# Editing a nanobody against a Sphingomonas toxin

The target is a toxin from Sphingomonas, and the chain shown may be a single domain of it. The binding site is a mostly helical surface with a short piece of strand along one edge. The binder is a nanobody of 122 residues, with three variable loops, CDR1 to CDR3, carried on a framework. Every structure and every effect on binding described here is computed, and none has been measured.

Target sequence: MARYRLSRAAGADLVDLYLFGVEQFGTVQADRYAAGLEACFAMLADNPNLAREREQLRQRPRAFRYKAHLIFCQAEADGIPVLRIRHGREDWLTDD

Starting nanobody: QVQLVESGGGLVQAGGSLRLSCAASGLTGSPILSGWFRQAPGKEREFVAAIISGGLTIYADSVKGRFTISRDNSKNTQYLQMNSLKPEDTAVYYCAADPSRRRRRSSSGLYWGQGTQVTVSS

Folding the sequences together gives this model.
């Protein structure tokens, strides 16, 4: 069964978004959001094609939207590396 | 004053194990986030592991399956159990925490320890 992995940058992104969420919405909402993101990583590991390939980027990462964020990842034979987690307002590379 | 003090670093052979501890003082409750970062010579500080208030654990891919973060709230202490150590794990390890009772601007909510050296020989 395929597994997800968080890059060093994606791990830091998750920490940052969690702390921001606690400040803005409180711990209960931030915990739910982080758990929802983790569930998305697991789902993408099982179904990598749910994340659309972004041809305009040099490494052609895949992207999947979870609420206010985009999950950038790749598909590999032994799992799915999550590369970045970016706020949707900051991701001008998404399909329109 | 929140103060974090790391311990448990040292020299270990590749394949060995170390357990890092980070004792917190000045906290008035469980932190919303507890984490570990590391910095190797000539490199930027990088994320290693975190545990959030809801219990979710987060690991960088380079350590997942080898390192385990945990927290003992009764002792205000967080731990990093490091197994199957590799030479590339050599770094200064920093503990971090965000106390739920302190409010800061969003640019930084983390308190940091002074760091503990971990050296893995081949």
């Amino acid at each position: 069964m395929a597994r997800y992995r968080l890059s060093r940058a994606a791990g830091a992104d998750l920490v940052d978004l969690y702390l921001f969420g606690v400040e803005q919405f409180g711990t209960v909402q931030a915990d739910r959001y982080a758990a929802g993101l983790e569930a998305c990583f697991a789902m993408l590991a099982d179904n990598p094609n749910l994340a659309r390939e972004r041809e305009q980027l040099r490494q052609r990462p895949r992207a999947f939207r979870y609420k206010a964020h985009l999950i950038f990842c790749q598909a590999e034979a032994d799992g799915i590396p999550v590369l970045r987690i970016r706020h949707g307002r900051e991701d001008w590379l998404t399909d329109d | 004053q929140v103060q974090l003090v790391e311990s448990g670093g040292g020299l270990v052979q590749a394949g060995g194990s170390l357990r890092l501890s980070c004792a917190a003082s000045g906290l008035t409750g469980s932190p919303i986030l507890s984490g570990w970062f590391r910095q190797a010579p000539g490199k930027e500080r990088e994320f290693v592991a975190a545990i959030i208030s809801g219990g979710l654990t987060i690991y960088a891919d380079s350590v997942k399956g080898r390192f385990t973060i945990s927290r003992d709230n009764s002792k205000n202490t967080q731990y990093l159990q490091m197994n199957s150590l590799k030479p590339e794990d050599t770094a200064v390890y920093y503990c971090a925490a965000d106390p739920s009772r302190r409010r800061r601007r969003s640019s930084s909510g983390l308190y940091w320890g002074q760091g503990t050296q971990v050296t893995v020989s081949s």

Residues are numbered sequentially along each chain, without an antibody numbering scheme. The target's helices present a nonpolar patch around A12, L14, V15, Y18, L19 and V22, with acidic residues such as D16, E23, D31 and E38 nearby. The nanobody meets this surface with its loops, while its framework reaches the target's R8 and the strand from Y4 to L6. Each variant is compared with the parent sequence, meaning the best design up to that point.

## The helical face around Y18 and L19

The first variant pairs S53N in CDR2 with L110H in CDR3. The binder's S53 hydrogen bonds to the target's Y18 and D31, and its L110 rests against the target's L19. The modelled interface deteriorates, and both edits are dropped. The variant has no reliable pose from which to read new contacts. A polar histidine may be a poor partner for L19, but this pair cannot separate the effects of its two edits.

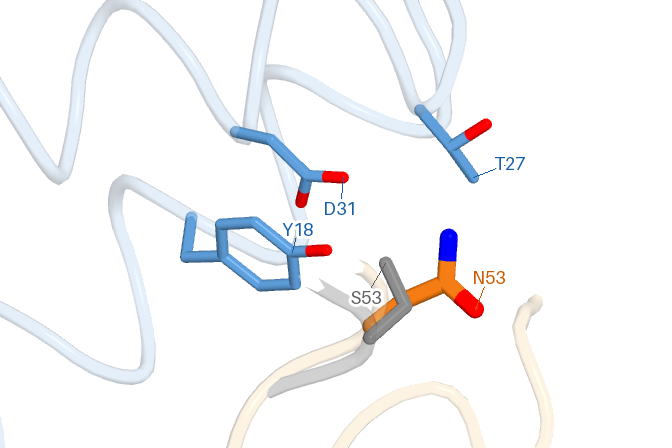
S53N near the target's Y18, T27 and D31, with the old side chain in gray, the new one in orange and target residues in blue. Throughout, dashed lines are the polar contacts of just the one model drawn; the discussion ignores those that don't recur across predictions.

I32V removes one carbon from a CDR1 side chain that lies against the target's L19 and V22. This leaves the modelled interface essentially unchanged, so the parent sequence stays. Valine still reaches V22 but no longer L19. That contact seems dispensable, perhaps because the binder's L33, D98 and L110 also cover L19.

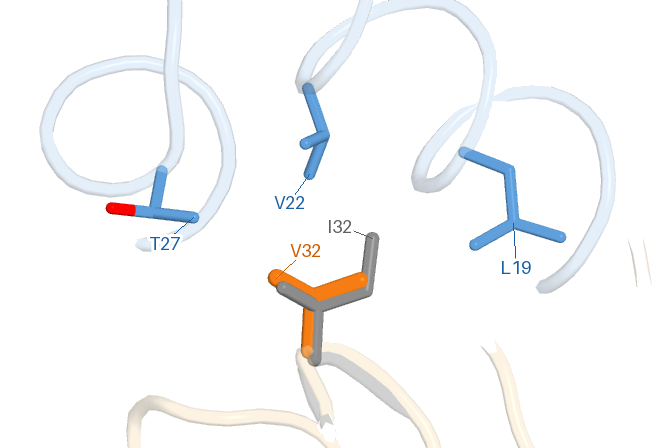
I32V with the target's L19, V22 and T27.

Next door, L33V shortens a leucine that sits on the target's V15 and L19. The modelled interface deteriorates sharply, and the edit is discarded. No dependable pose emerges, so the reason is a matter of inference. Valine is shorter and branches closer to the backbone, and it probably cannot fill the space over V15 and L19 as leucine does.

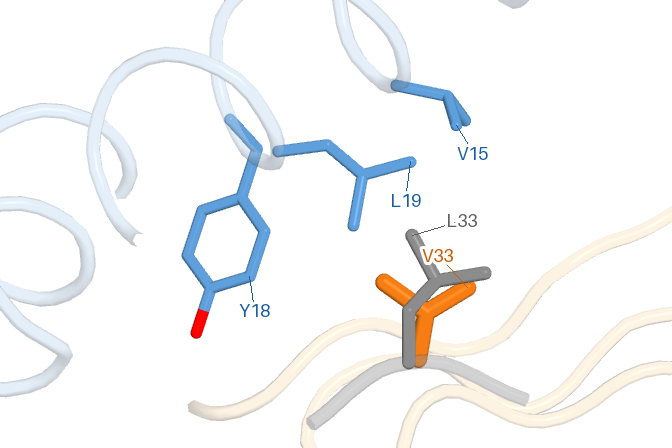
L33V with the target's V15, Y18 and L19.

## CDR3 at the rim

R104L swaps a charged CDR3 residue for a nonpolar one where the arginine only grazes the target's E23. The modelled interface holds level, and the edit is not kept. The leucine makes no lasting contact with the target. Opposite charges can look like a useful pair, but such a fleeting encounter apparently contributes little.

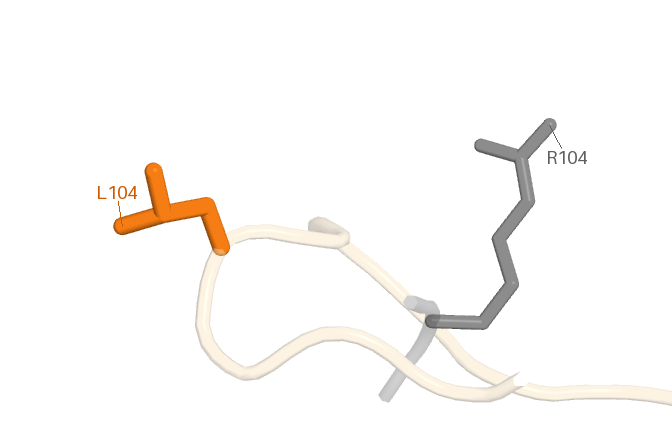
R104L, with the old binder laid onto the new pose and no target residue close enough to draw.

S106N enlarges a polar CDR3 residue that has no stable contact with the target. Again there is no appreciable change in the modelled interface, and the parent sequence stands. Asparagine finds no partner either, which suggests that one small polar side chain serves about as well as another here.

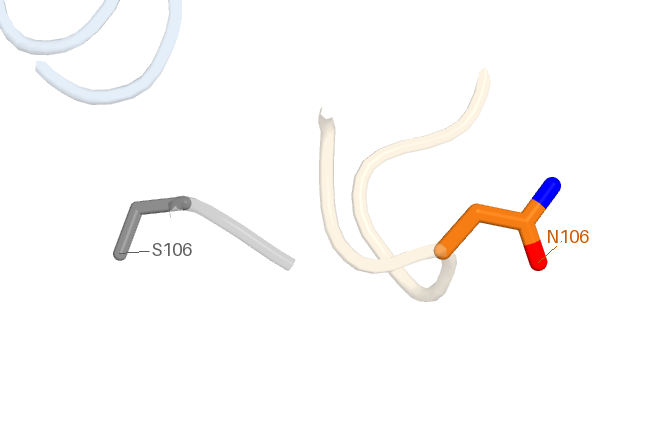
S106N, with the old binder laid onto the new pose and no target residue near enough to show.

## CDR1 and CDR2 along the helices

The next variant combines I32T with S53Y. The binder's I32 lies on the target's L19 and V22, while its S53 hydrogen bonds to Y18 and D31. With these edits the modelled interface deteriorates, and neither is retained. The pose is too uncertain to interpret. Tyrosine may be too bulky for the space serine occupies, though threonine also makes position 32 more polar, and this variant cannot tell the two apart.

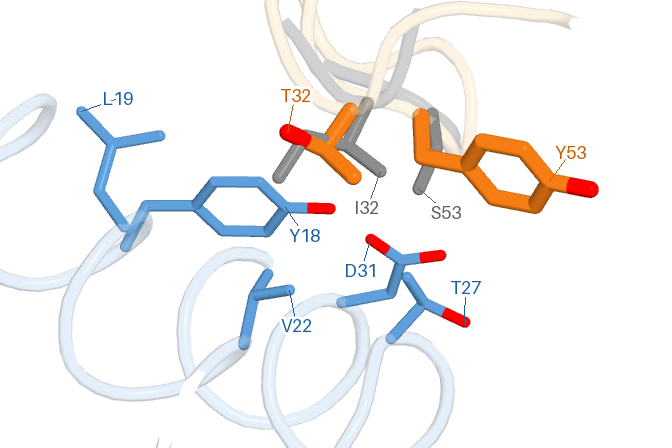
I32T and S53Y with the target's Y18, L19, V22, T27 and D31.

I32V returns, now alongside L56M in CDR2. The isoleucine touches the target's L19 and V22, and the leucine lies against its A34 and E38. The modelled interface improves, and both edits enter the parent sequence. V32 contacts V22 and T27 and forms a backbone hydrogen bond to Y18, while M56 keeps the leucine's partners.

Since I32V alone made little difference to the same parent sequence, the gain probably comes from L56M or from the combination. Methionine is unbranched and flexible, and it may settle more comfortably across the small A34 and the carbon chain of E38.

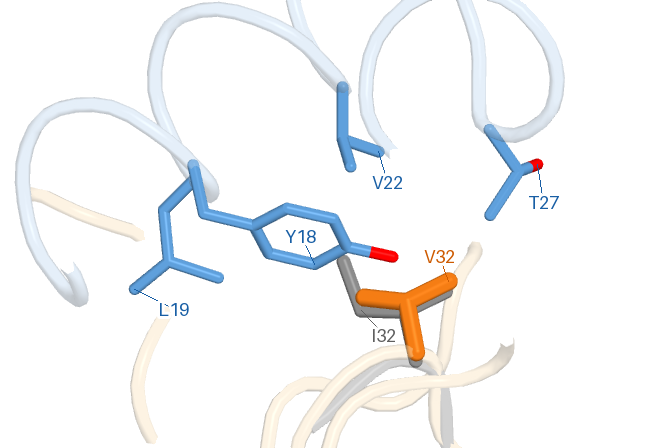
I32V with the target's Y18, L19, V22 and T27.

L33Y puts a large aromatic ring in place of the CDR1 leucine, which now touches the target's V15, Y18 and L19. A steep deterioration of the modelled interface follows, and the leucine stays. As with L33V, no trustworthy pose is found. With both a smaller and a larger side chain faring badly, the likely explanation is a snug space that suits leucine's shape.

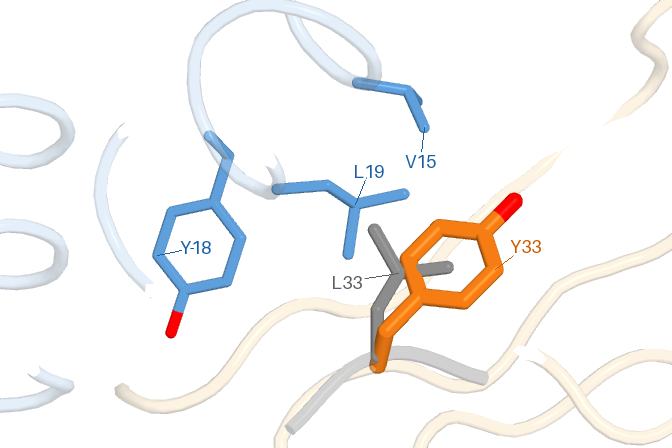
L33Y with the target's V15, Y18 and L19.

G54S adds a side chain to a CDR2 glycine whose backbone hydrogen bonds to the target's D31. The modelled interface improves, and the edit is carried forward. S54 now rests against D31 without that hydrogen bond, and the binder's V32 loses touch with the target's T27. These contacts do not readily explain the gain. Serine allows fewer backbone conformations than glycine, so it may steady the loop.

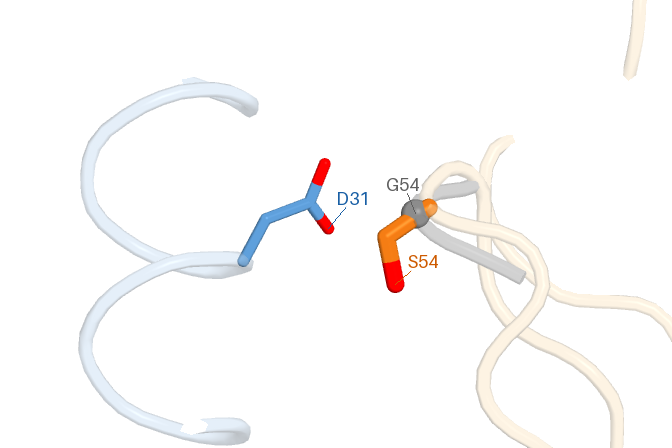
G54S with the target's D31.

## CDR3 beside D16

S107I replaces a CDR3 serine that hydrogen bonds to the target's D16 through both its side chain and its backbone. Here the modelled interface improves, and I107 joins the parent sequence. The isoleucine keeps the backbone bond and lies against the target's A12, V15 and D16, although the binder's L33 loses contact with Y18.

A hydrogen bond exposed to water often yields little, because water can satisfy the same groups. Giving one up to cover nonpolar surface on A12 and V15 appears to be a favorable exchange, especially with the backbone still anchored.

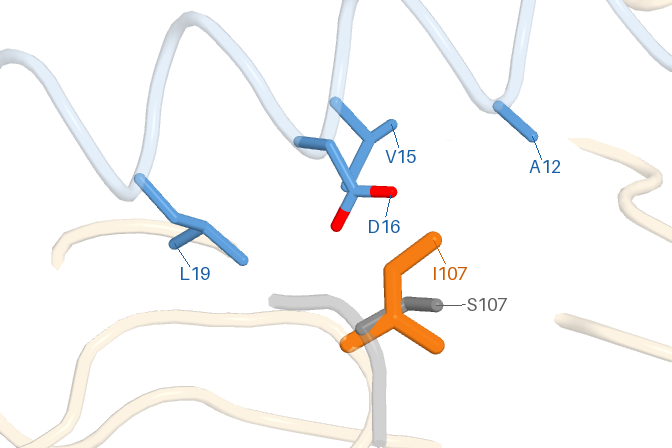
S107I with the target's A12, V15, D16 and L19.

S54N and S106W arrive together. The binder's S54 rests on the target's D31, and its S106 by now brushes D16 and L19. The modelled interface deteriorates severely, and the pair is set aside. N54 still meets D31, W106 makes only glancing contact with D16 and L19, and the framework's F47 loses the target's A12. The tryptophan adds bulk without gaining real packing and may disturb the pose, but the asparagine could also be responsible.

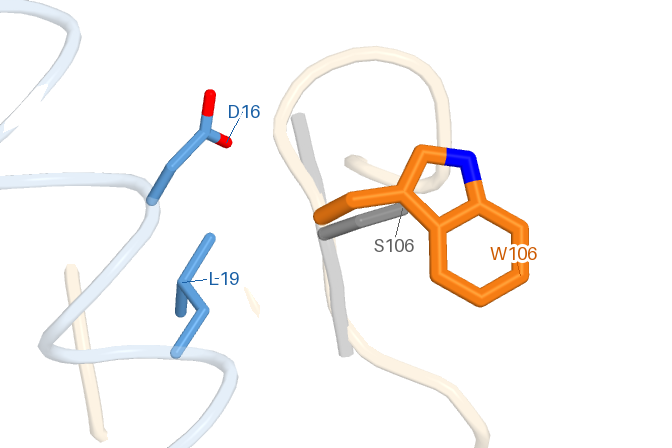
S106W with the target's D16 and L19.

## Around Y18, L19 and L14

V32T introduces a hydroxyl into the CDR1 residue that touches the target's V22, with little change in size. The modelled interface is about the same, so valine remains. T32 gives up V22 and makes a backbone hydrogen bond to Y18, while the binder's L33 regains its contact with Y18. These shifts seem to balance. The result also points to S53Y as the likelier problem in the earlier pairing with I32T, although the parent sequence has since changed.

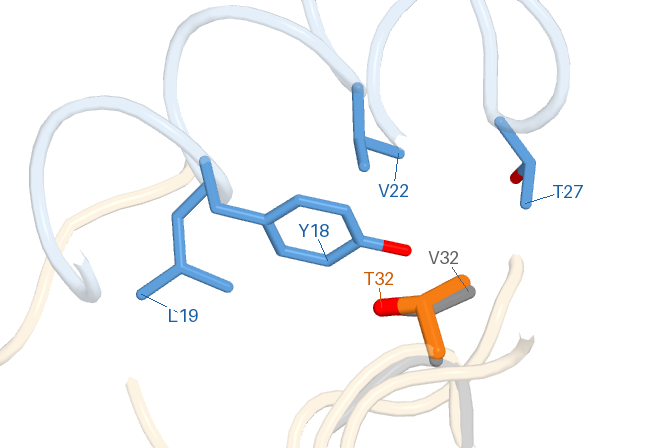
V32T with the target's Y18, L19, V22 and T27.

S53N now appears alone, replacing the CDR2 serine that hydrogen bonds to the target's Y18 and D31. The modelled interface neither improves nor deteriorates noticeably, and the edit is not adopted. N53 bonds to D31, keeps a link to Y18 through a backbone hydrogen bond, and touches T27. Asparagine can apparently do serine's job. That shifts suspicion in the first variant toward L110H, again allowing for the different parent sequence.

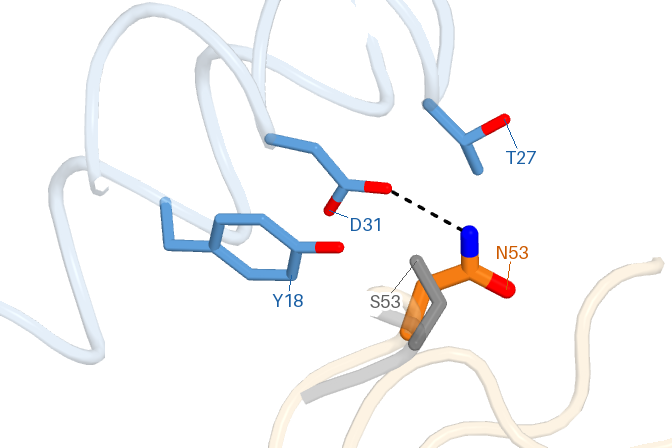
S53N with the target's Y18, T27 and D31.

L110W enlarges the CDR3 leucine that sits against the target's L19. The modelled interface deteriorates greatly, and the parent sequence keeps L110. Tryptophan reaches both V15 and L19, but the binder's I107 loses its packing on A12 and V15 and its backbone bond to D16. The large ring probably crowds its neighbor off the helix, so a residue can gain contact while the interface as a whole suffers.

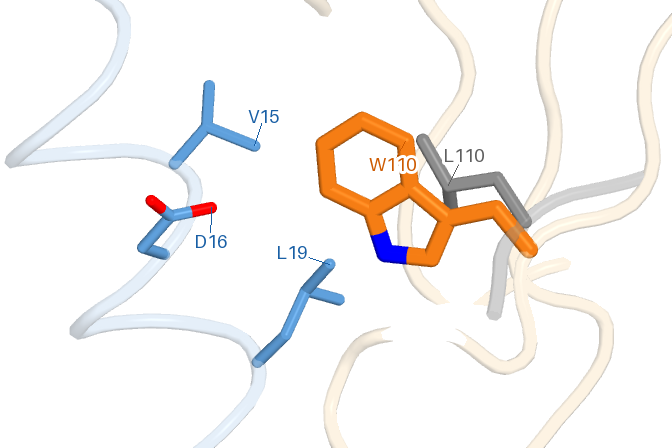
L110W with the target's V15, D16 and L19.

Another variant joins L33I in CDR1 with I58R in CDR2. The leucine covers the target's V15 and L19, and the isoleucine lies on its L14. The result is a large deterioration of the modelled interface, and both edits are dropped. No credible pose is available, and either edit could be the cause. Isoleucine branches near the backbone, as valine does in L33V, while arginine brings a positive charge to a nonpolar contact not far from the target's R8.

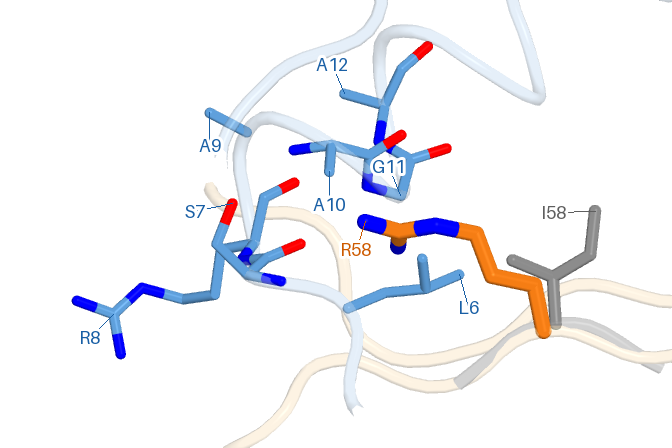
I58R, with the variant laid onto the earlier design's pose and the target's L6 through A12 drawn.

V32I restores the original CDR1 residue in place of the valine that touches the target's V22. The modelled interface is much as before, and V32 stays. Isoleucine contacts Y18 and V22, while the binder's S53 loses its hydrogen bonds to Y18 and D31. The changes may offset each other. This reversal also supports L56M as the main source of the gain when it entered with I32V.

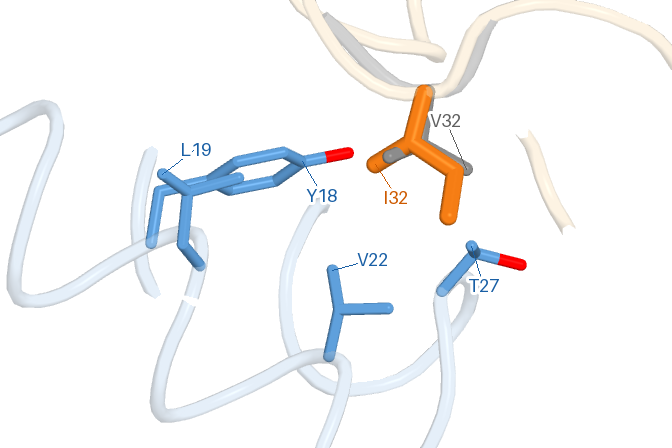
V32I with the target's Y18, L19, V22 and T27.

## The whole interface

The best design carries I32V, G54S, L56M and S107I. Its modelled interface improves greatly on that of the starting nanobody, and its pose is predicted with confidence.

Final nanobody: QVQLVESGGGLVQAGGSLRLSCAASGLTGSPVLSGWFRQAPGKEREFVAAIISSGMTIYADSVKGRFTISRDNSKNTQYLQMNSLKPEDTAVYYCAADPSRRRRRSISGLYWGQGTQVTVSS

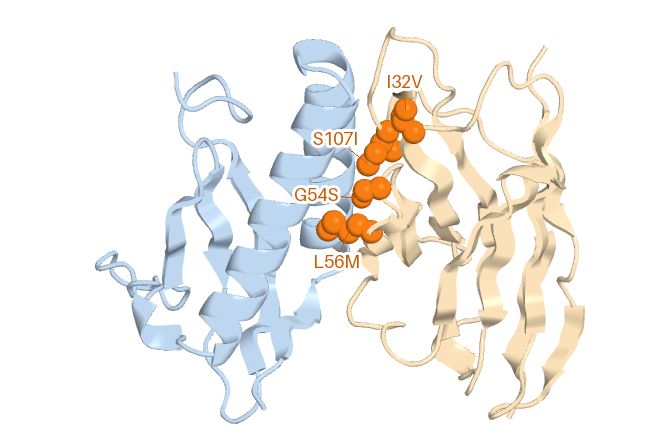
The final complex, with the target in pale blue, the binder in pale orange and the side chains that differ from the start as orange spheres.

The predictions favor a binder that covers the target's A12, V15 and L19 with closely fitting aliphatic side chains. That means leucine at binder positions 33 and 110, and isoleucine at 107, where the backbone also bonds to D16. In CDR2, they favor a small polar residue at 53 facing the target's Y18 and D31, serine over glycine at 54, and probably methionine at 56 against A34 and E38. Position 32 accepts valine, isoleucine or threonine, and the lone edits at 104 and 106 make little difference.

Other contacts in the model are not tested individually. The binder's F47 covers the target's G11, A12 and V15, I52 meets Y18, I58 meets L14, and R105 lies along L19, V22 and E23. In the framework, E46 and D61 form salt bridges with the target's R8 and R5, and the backbone of D61 pairs with that of L6.

The clearest things to avoid, according to the predictions, are a change of size or shape at binder position 33 and a bulky ring at 110. Histidine at 110, tyrosine at 53, asparagine at 54, arginine at 58 and tryptophan at 106 are also suspect, though each appears only alongside another edit. Added bulk looks most useful where it covers open nonpolar surface on the target without displacing a neighbor.